The starting design is a 117-residue nanobody that sits against a largely helical face of its target, 5-carboxymethyl-2-hydroxymuconate Delta-isomerase from Streptomyces. All structures and binding outcomes here are computed predictions, so experiments might tell a different story.

Target sequence: MPHLVLEYSGNVRDSFDPTAVLAEVHTALTTAGGFRPQDFKSRAVRLDTYAVGDGSREQSFANLDVRTFAGKSPETKAALAEAALAVLTRAFAQTMSETSCDVSVQVTELDRASYARARSEHA

Starting nanobody: QVQLQESGGGLVQAGGSLRLSCKASGITSRILLITWYRQAPGKERELVALISSRGNTITVDSVKGRFTISRDNVQNTVYLEMNNLKPEDTAVYYCNAVLLGEKDEYWGQGTQVTVSS

Structure prediction before any mutation:
Amino acid sequence: MPHLVLEYSGNVRDSFDPTAVLAEVHTALTTAGGFRPQDFKSRAVRLDTYAVGDGSREQSFANLDVRTFAGKSPETKAALAEAALAVLTRAFAQTMSETSCDVSVQVTELDRASYARARSEHA
Amino acid sequence: QVQLQESGGGLVQAGGSLRLSCKASGITSRILLITWYRQAPGKERELVALISSRGNTITVDSVKGRFTISRDNVQNTVYLEMNNLKPEDTAVYYCNAVLLGEKDEYWGQGTQVTVSS
């Protein structure tokens, strides 16, 4: 199930492979949260159009939304968010040192009753 | 510079207890996350438990109820209390730290835990 969305402002300074960053996040969440690697559907989006704060200083941001089914305790969700945040702060370390940068992670719970899925298998 | 020093490992009989310590020194920015890993011979390194700067913890299912992670902010030390130890807990235990605004993570040298049957 889990869907991950990493969005970041186009002015970030770090040079990274977004796929590699997502893979690191998958590893952190798999071992800490009991997710299976094959269940992730993740994307990273560099934003060409964004607004941060009042615009008076160079500002940047990165946000990860971890969409998962309800059922984890508040403490577990907080720890998962903090584990993923640790991955992101390393990935954006240069941006954080060179700009006013906000990096955040949220865990968004989905109601299983309102989630529909179809999948195909092709050998 | 930043150094992590594990201690508290040793040889113990099954059912026994150990407390591992991870002491951080040379810290120049806030520690975001401390994680204990272990690696048994011939196996991949695996996460055991983690604690965030806010005190939130995760302990993996295989050791839940037996291992507890905690910290002492005054001593800059993170503890792993290991109770009811089993032979399958035998491994080298490593602590790992992620610091705010740093690209690299830090590793200790590891401490051996051996549980005899």
């Amino acid at each position: 199930m889990p869907h991950l969305v990493l969005e970041y402002s186009g002015n970030v300074r770090d040079s990274f492979d977004p796929t590699a960053v997502l893979a690191e996040v998958h590893t952190a969440l798999t071992t800490a949260g009991g997710f299976r690697p094959q269940d992730f559907k993740s994307r990273a989006v560099r934003l060409d159009t964004y607004a941060v704060g009042d615009g008076s200083r160079e500002q940047s941001f990165a946000n990860l939304d971890v969409r998962t089914f309800a059922g984890k305790s508040p403490e577990t969700k907080a720890a998962l968010a903090e584990a993923a945040l640790a991955v992101l702060t390393r990935a954006f370390a240069q941006t954080m040192s060179e700009t006013s940068c906000d990096v955040s992670v949220q865990v968004t719970e989905l109601d299983r009753a309102s989630y529909a899925r179809a999948r195909s298998e092709h050998a | 510079q930043v150094q992590l020093q594990e201690s508290g490992g040793g040889l113990v009989q099954a059912g026994g207890s150990l407390r591992l310590s991870c002491k951080a020194s040379g810290i120049t920015s806030r520690i975001l996350l401390i994680t204990w890993y272990r690696q048994a011979p011939g196996k991949e390194r695996e996460l055991v438990a983690l604690i965030s700067s806010r005190g939130n913890t995760i302990t993996v299912d295989s050791v839940k109820g037996r291992f507890t992670i905690s910290r002492d902010n005054v001593q800059n030390t993170v503890y792993l209390e290991m109770n009811n130890l089993k032979p399958e807990d035998t491994a080298v235990y490593y602590c790992n730290a992620v610091l705010l605004g740093e690209k690299d993570e830090y590793w200790g040298q590891g401490t051996q835990v051996t549980v005899s049957s």

Numbering runs sequentially along each chain, with no antibody scheme. In the binder's CDR1, L32 rests on target T89, and L33 on target A83 and A86. In CDR2, S52, R54 and N56 gather around target E82, while I58 lies against target A32, A79 and L80. Framework L47 meets target T31. In CDR3, V98, K103 and E105 converge on target R90, and K103 also reaches D14 in a target loop.

## Round 1: E102D

After E102D, does the binder bind the target more or less avidly? Far less avidly, the prediction says. This CDR3 residue only grazes target T89, R90 and A93, whether it is glutamate or the shorter aspartate. The charge is the same too, and the contacts do not explain the loss.

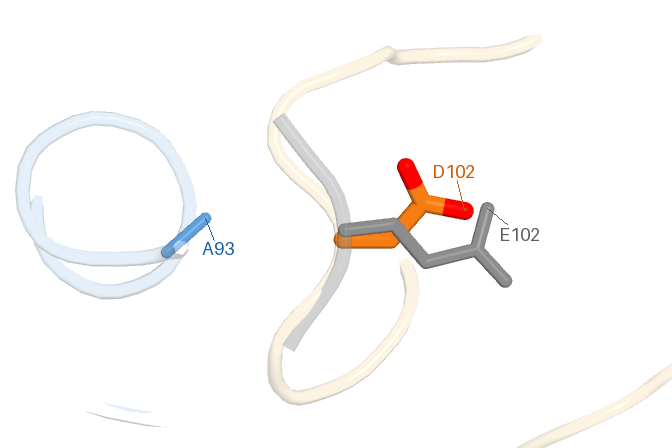
E102D beside target A93, with the old side chain gray, the new one orange and the target blue. Here and below, any dashes link polar atoms that lie close in one sampled model; the description keeps to bonds found in a majority of the models.

## Round 2: I58M/K103Y

Would the I58M/K103Y variant outcompete the running best, still the starting design, for the target? No, it is predicted to lose badly. Tyrosine cannot reproduce the salt bridge from binder K103 to target D14, and flexible methionine replaces a branched side chain nestled against target A32, A79 and L80. The variant cannot be placed reliably, and either mutation could be responsible.

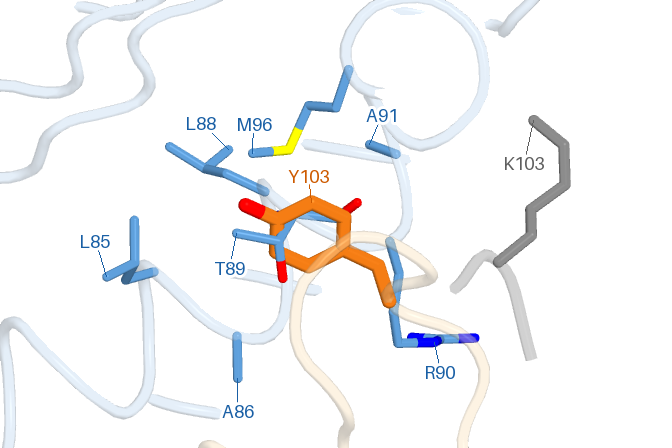
K103Y laid onto the earlier pose, near target residues including T89, R90 and A91.

## Round 3: S52K/K103W

What is the net effect on binding when the running best is altered to give S52K/K103W? A large predicted loss, with no dependable pose. Binder S52 hydrogen-bonds to target E82, and lysine, though complementary in charge, may be too long for that spot. Tryptophan at 103 also removes the charge that pairs with target D14. The two effects cannot be separated.

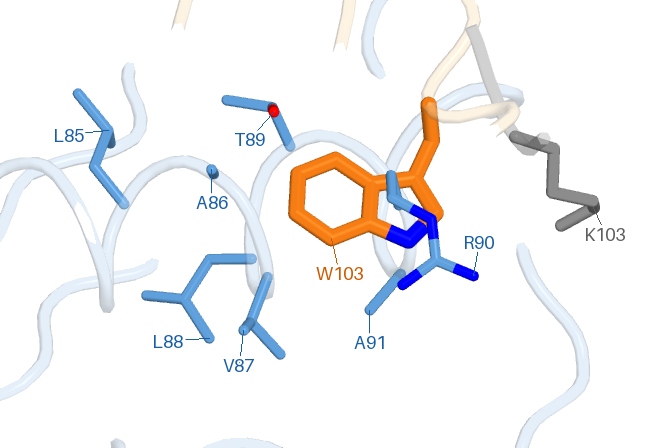
K103W overlaid on the earlier pose, with target L85 through A91.

## Round 4: V98Y

Does the V98Y variant retain less affinity for the target than the running best? Yes, it is computed to retain much less. V98 in CDR3 fits against target A86 and R90. No trustworthy pose emerges with tyrosine, which suggests that a large ring lacks room against this helix.

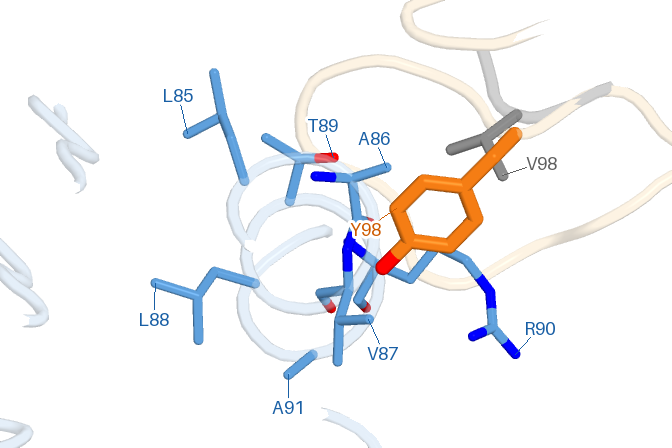
V98Y set onto the earlier pose, alongside target L85 through A91.

## Round 5: E102D/K103P

Is E102D/K103P a gain-of-affinity pair of mutations? No, it sharply reduces predicted affinity and leaves the binder's placement uncertain. Proline constrains the CDR3 backbone where K103 hydrogen-bonds to target R90, and it forfeits the salt bridge to target D14. But E102D is already costly alone, so proline's share is unknown.

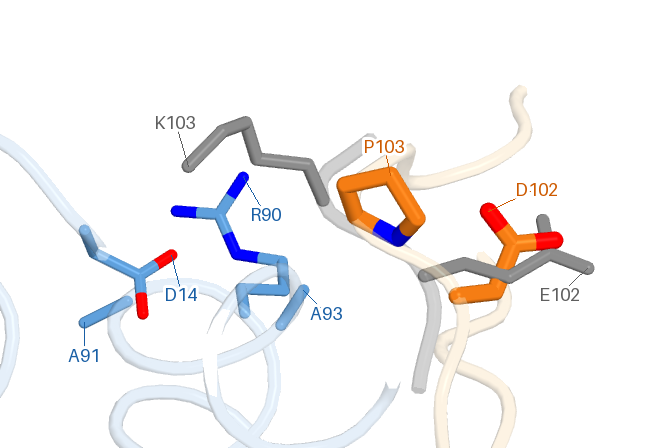
E102D/K103P with target D14, R90, A91 and A93.

## Round 6: E105Q

Is binding to the target preserved, improved, or reduced following E105Q? Improved, according to the prediction. Glutamine in CDR3 lies against target R90 as glutamate does, and over in CDR2, binder R54 gains a salt bridge to target E82. An acid might seem the natural partner for arginine, but E105 makes no salt bridge there, so its shape may matter more than its charge. E105Q is carried forward in the running best.

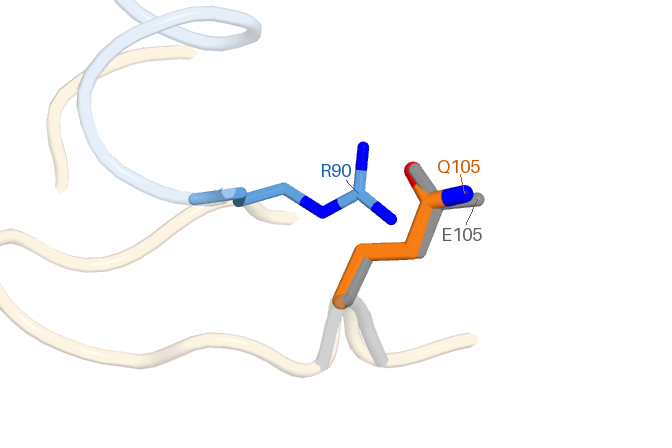
E105Q next to target R90.

## Round 7: R54K

After R54K, does the binder hold the target more or less avidly? Apparently neither; predicted binding is about the same. Lysine keeps this CDR2 position in contact with target E82 but drops the salt bridge, suggesting that the bridge contributes little. The running best keeps R54.

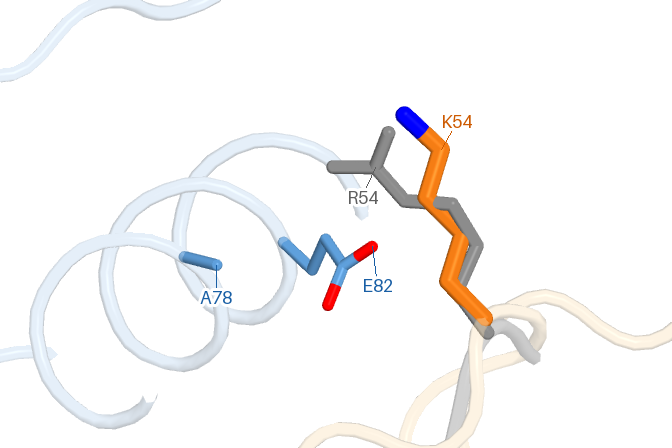
R54K with target A78 and E82.

## Round 8: L33V/L50Y

Would L33V/L50Y outcompete the running best? No, it is expected to lose by a wide margin, and no convincing pose is found. Valine shortens the CDR1 side chain that covers target A83 and A86. Tyrosine adds bulk where L50 in CDR2 just brushes target A32, A79 and A83. A gap, crowding or both could be at work.

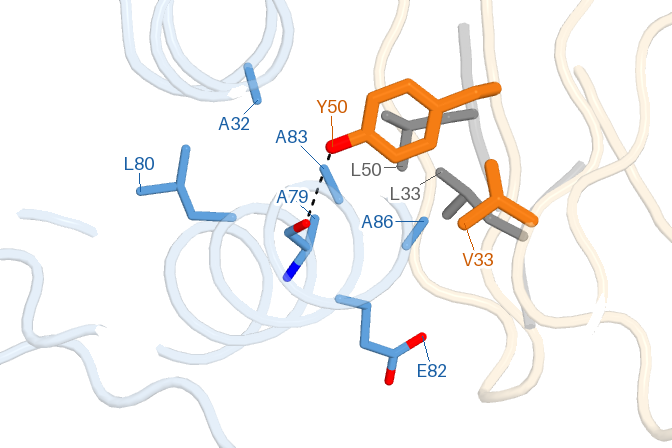
L33V/L50Y among target residues including A32, A79, A83 and A86.

## Round 9: Q105N

What is the net effect of giving the running best Q105N? A large loss in modelled binding, with no reliable pose. Asparagine keeps the amide but is one carbon shorter, so binder position 105 plausibly needs glutamine's reach to lie against target R90.

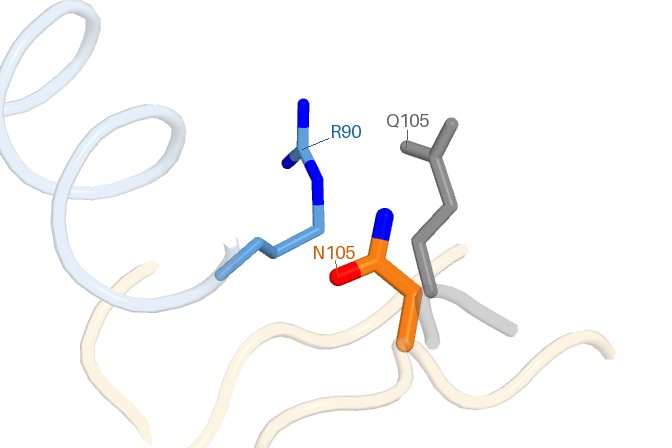
Q105N beside target R90.

## Round 10: R54K/K103Q

Does R54K/K103Q retain less affinity than the running best? Yes, it is predicted to retain less. Binder Q103 keeps the backbone hydrogen bond to target R90 but loses the salt bridge to target D14, while K54 again touches target E82 without a bridge. Since R54K alone is about neutral, the loss of lysine at 103 is the likelier cause.

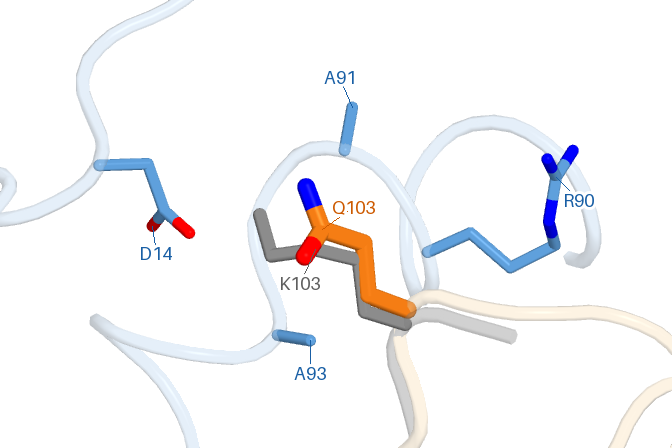
K103Q with target D14, R90, A91 and A93.

## Round 11: T57D/Q105R

Does T57D/Q105R bring a gain of affinity? No, computed affinity falls steeply, and the pose is unresolved. T57 in CDR2 hydrogen-bonds to target E75, so aspartate would put one acid near another. Likewise, arginine at binder position 105 would face target R90. Repulsion is plausible at either site.

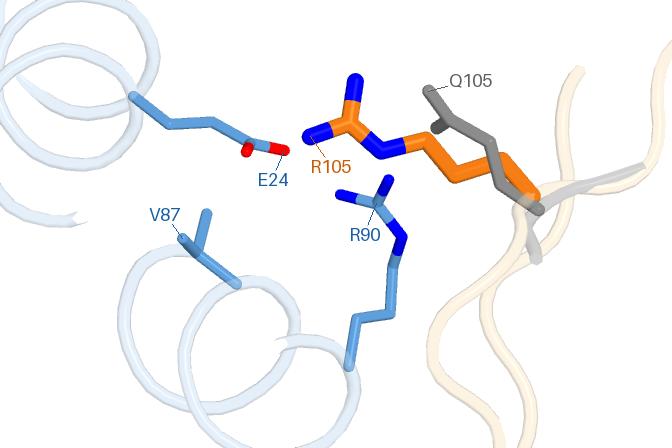
Q105R laid onto the earlier pose, with target E24, V87 and R90.

## Round 12: L100I

Is binding preserved, improved, or reduced following L100I? Predicted binding improves. Both isomers only skim target T89 and M96, so the benefit may be indirect, with isoleucine's branching adjusting CDR3. Neighbouring binder G101 gains a backbone hydrogen bond to target T89, and binder L32 trades target T89 for L85 and A86. The salt bridge from binder R54 to target E82 disappears. L100I joins E105Q in the running best.

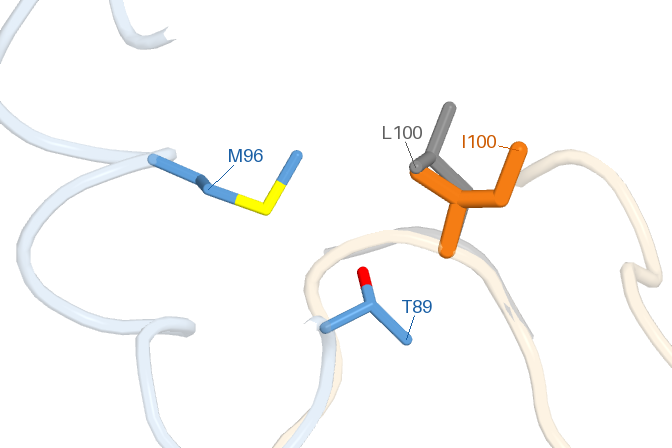
L100I near target T89 and M96.

## Round 13: K103M

After K103M, does the nanobody bind more or less avidly? Much less avidly, as modelled, and without a settled pose. Methionine resembles lysine in shape but has no charge. In this running best, K103 shows only its backbone hydrogen bond to target R90, so the contacts do not fully explain the loss. Attraction to target D14 may still matter.

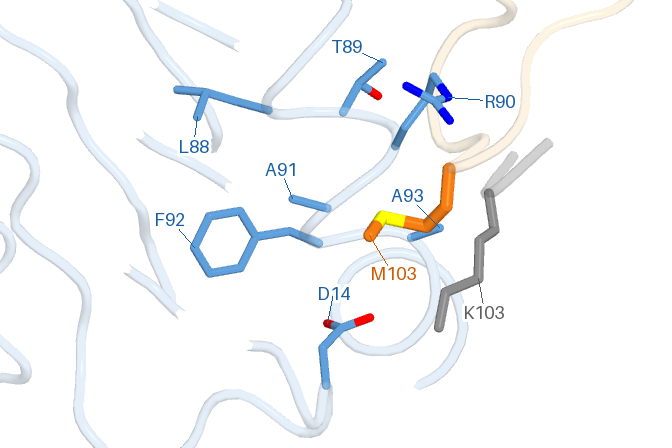
K103M overlaid on the earlier pose, with target D14 and L88 through A93.

## Round 14: R54G/T57N

Would R54G/T57N outcompete the running best for the target? Yes, the prediction is that it would. R54 touches target E82 and T57 hydrogen-bonds to target E75, yet neither replacement keeps a lasting contact. Instead the binder shifts: L32 regains target T89, L33 moves from target A86 to E82, and framework Y37 meets target T31. Binder S52 and N56 give up some packing.

Glycine's flexibility may let CDR2 settle differently, though neither mutation is tested alone. Both are carried forward.

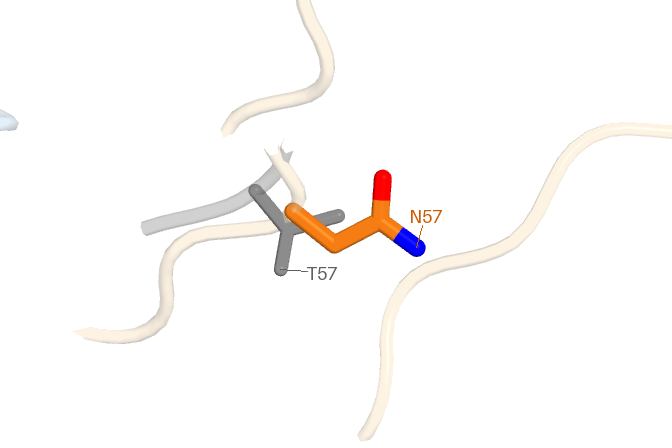
T57N with the old binder laid onto the new pose, and no target residue near enough to draw.

## Round 15: T59H

What is the net effect on binding when the running best takes on T59H? A large computed loss. T59 in CDR2 has only glancing contact with target E75, and histidine finds no steady partner. The binder shifts again, undoing the packing changes that L32, L33, Y37, S52 and N56 underwent in the previous round. The ring may therefore act by disturbing how the whole binder sits.

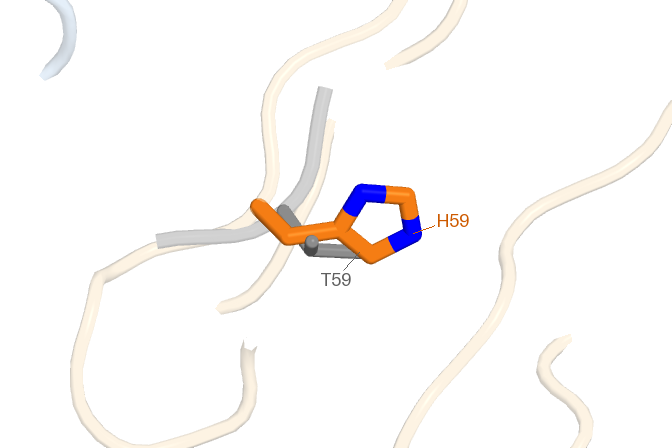
T59H with the old binder laid onto the new pose, and no target residue within drawing range.

## Round 16: L50F

Does the L50F variant retain less affinity than the running best? Yes, far less by prediction. Binder L50 now rests against both target A79 and E82, whereas phenylalanine keeps only A79. A flat, rigid ring apparently fits this helical surface less well than leucine, although both are hydrophobic.

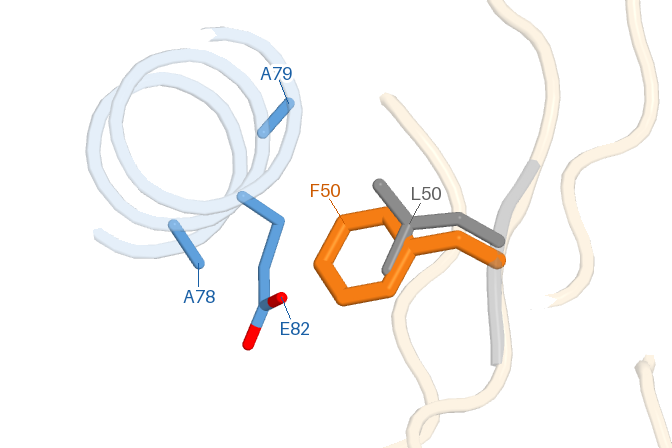
L50F with target A78, A79 and E82.

## Round 17: K103P/Q105E

Is K103P/Q105E a gain-of-affinity combination? No, it greatly reduces expected affinity and yields no credible pose. Binder K103 now bridges to target D14, hydrogen-bonds with target R90 and A91, and leans on target A93, a network proline is unlikely to sustain. Q105E also reverses an earlier gain beside target R90, so both mutations may contribute.

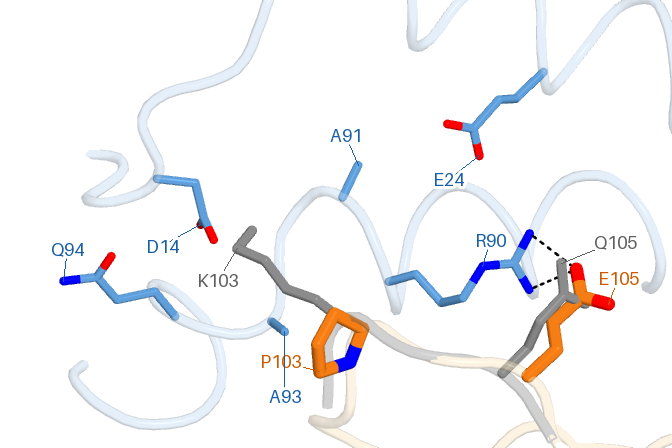
K103P/Q105E with target residues including D14, E24, R90 and A93.

## Round 18: K103L

Is binding preserved, improved, or reduced following K103L? Greatly reduced in the prediction, with the binder's position left in doubt. Leucine might still touch target A93, but it lacks the amino group that engages target D14 and the backbone of A91. Hydrophobic contact alone seems insufficient here.

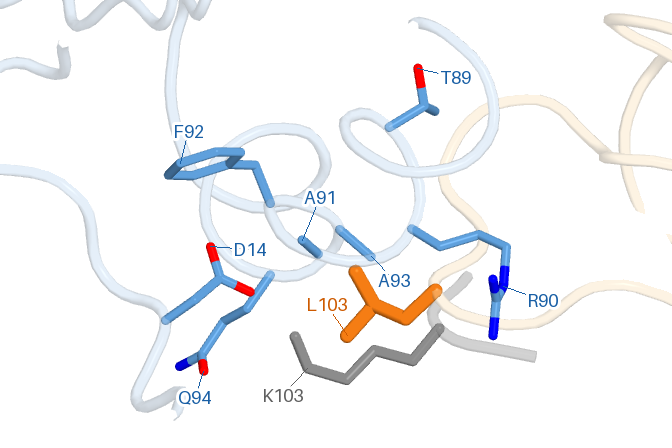
K103L set onto the earlier pose, with target D14 and T89 through Q94.

## Round 19: L50A

After L50A, does the binder bind more or less avidly? Far less avidly, by the computed estimate, and no firm pose emerges. Alanine is probably too short to fill the space that leucine occupies against target A79 and E82. The running best keeps L50.

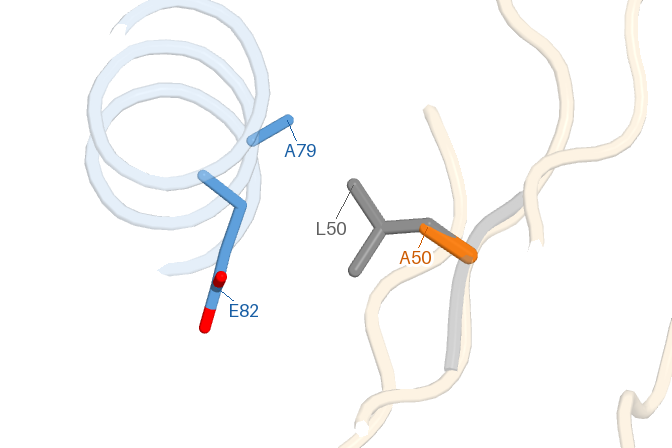
L50A laid onto the earlier pose, with target A79 and E82.

## The design and its interface

The overall best is the round 14 design, which carries R54G/T57N/L100I/E105Q. It is predicted to bind far better than the start, and its interface is modelled with confidence.

Final nanobody: QVQLQESGGGLVQAGGSLRLSCKASGITSRILLITWYRQAPGKERELVALISSGGNNITVDSVKGRFTISRDNVQNTVYLEMNNLKPEDTAVYYCNAVLIGEKDQYWGQGTQVTVSS

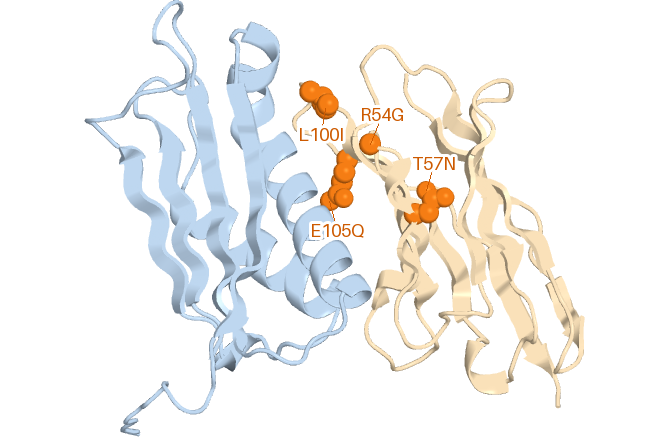
The whole final complex, with the target pale blue, the binder pale orange and the side chains that differ from the start as orange spheres.

What does this target want from a binder? In CDR3, the predictions favor lysine at 103, whose charged tip reaches target D14 while its backbone bonds to target R90. Every variant that replaces it fares worse. They also favor compact valine at 98 and neutral glutamine at 105 against target R90, with isoleucine at 100 on the fringe.

Along the target's helices, the favored design uses aliphatic side chains: L32 on target L85, A86 and T89, L33 on target E82, L50 on target A79 and E82, and I58 on target E75 and A78. Small, polar S52 and N56 hydrogen-bond to target E82, while G54 and N57 are favored as a pair without steady contacts of their own. The framework takes part too, with Y37 and L47 on target T31, D61 hydrogen-bonding to target S73 and T76, and K64 pairing with target E75.

The predictions argue against rings at binder positions 50, 59 and 98, against shorter side chains at 50, 102 and 105, and against removing the positive charge at 103.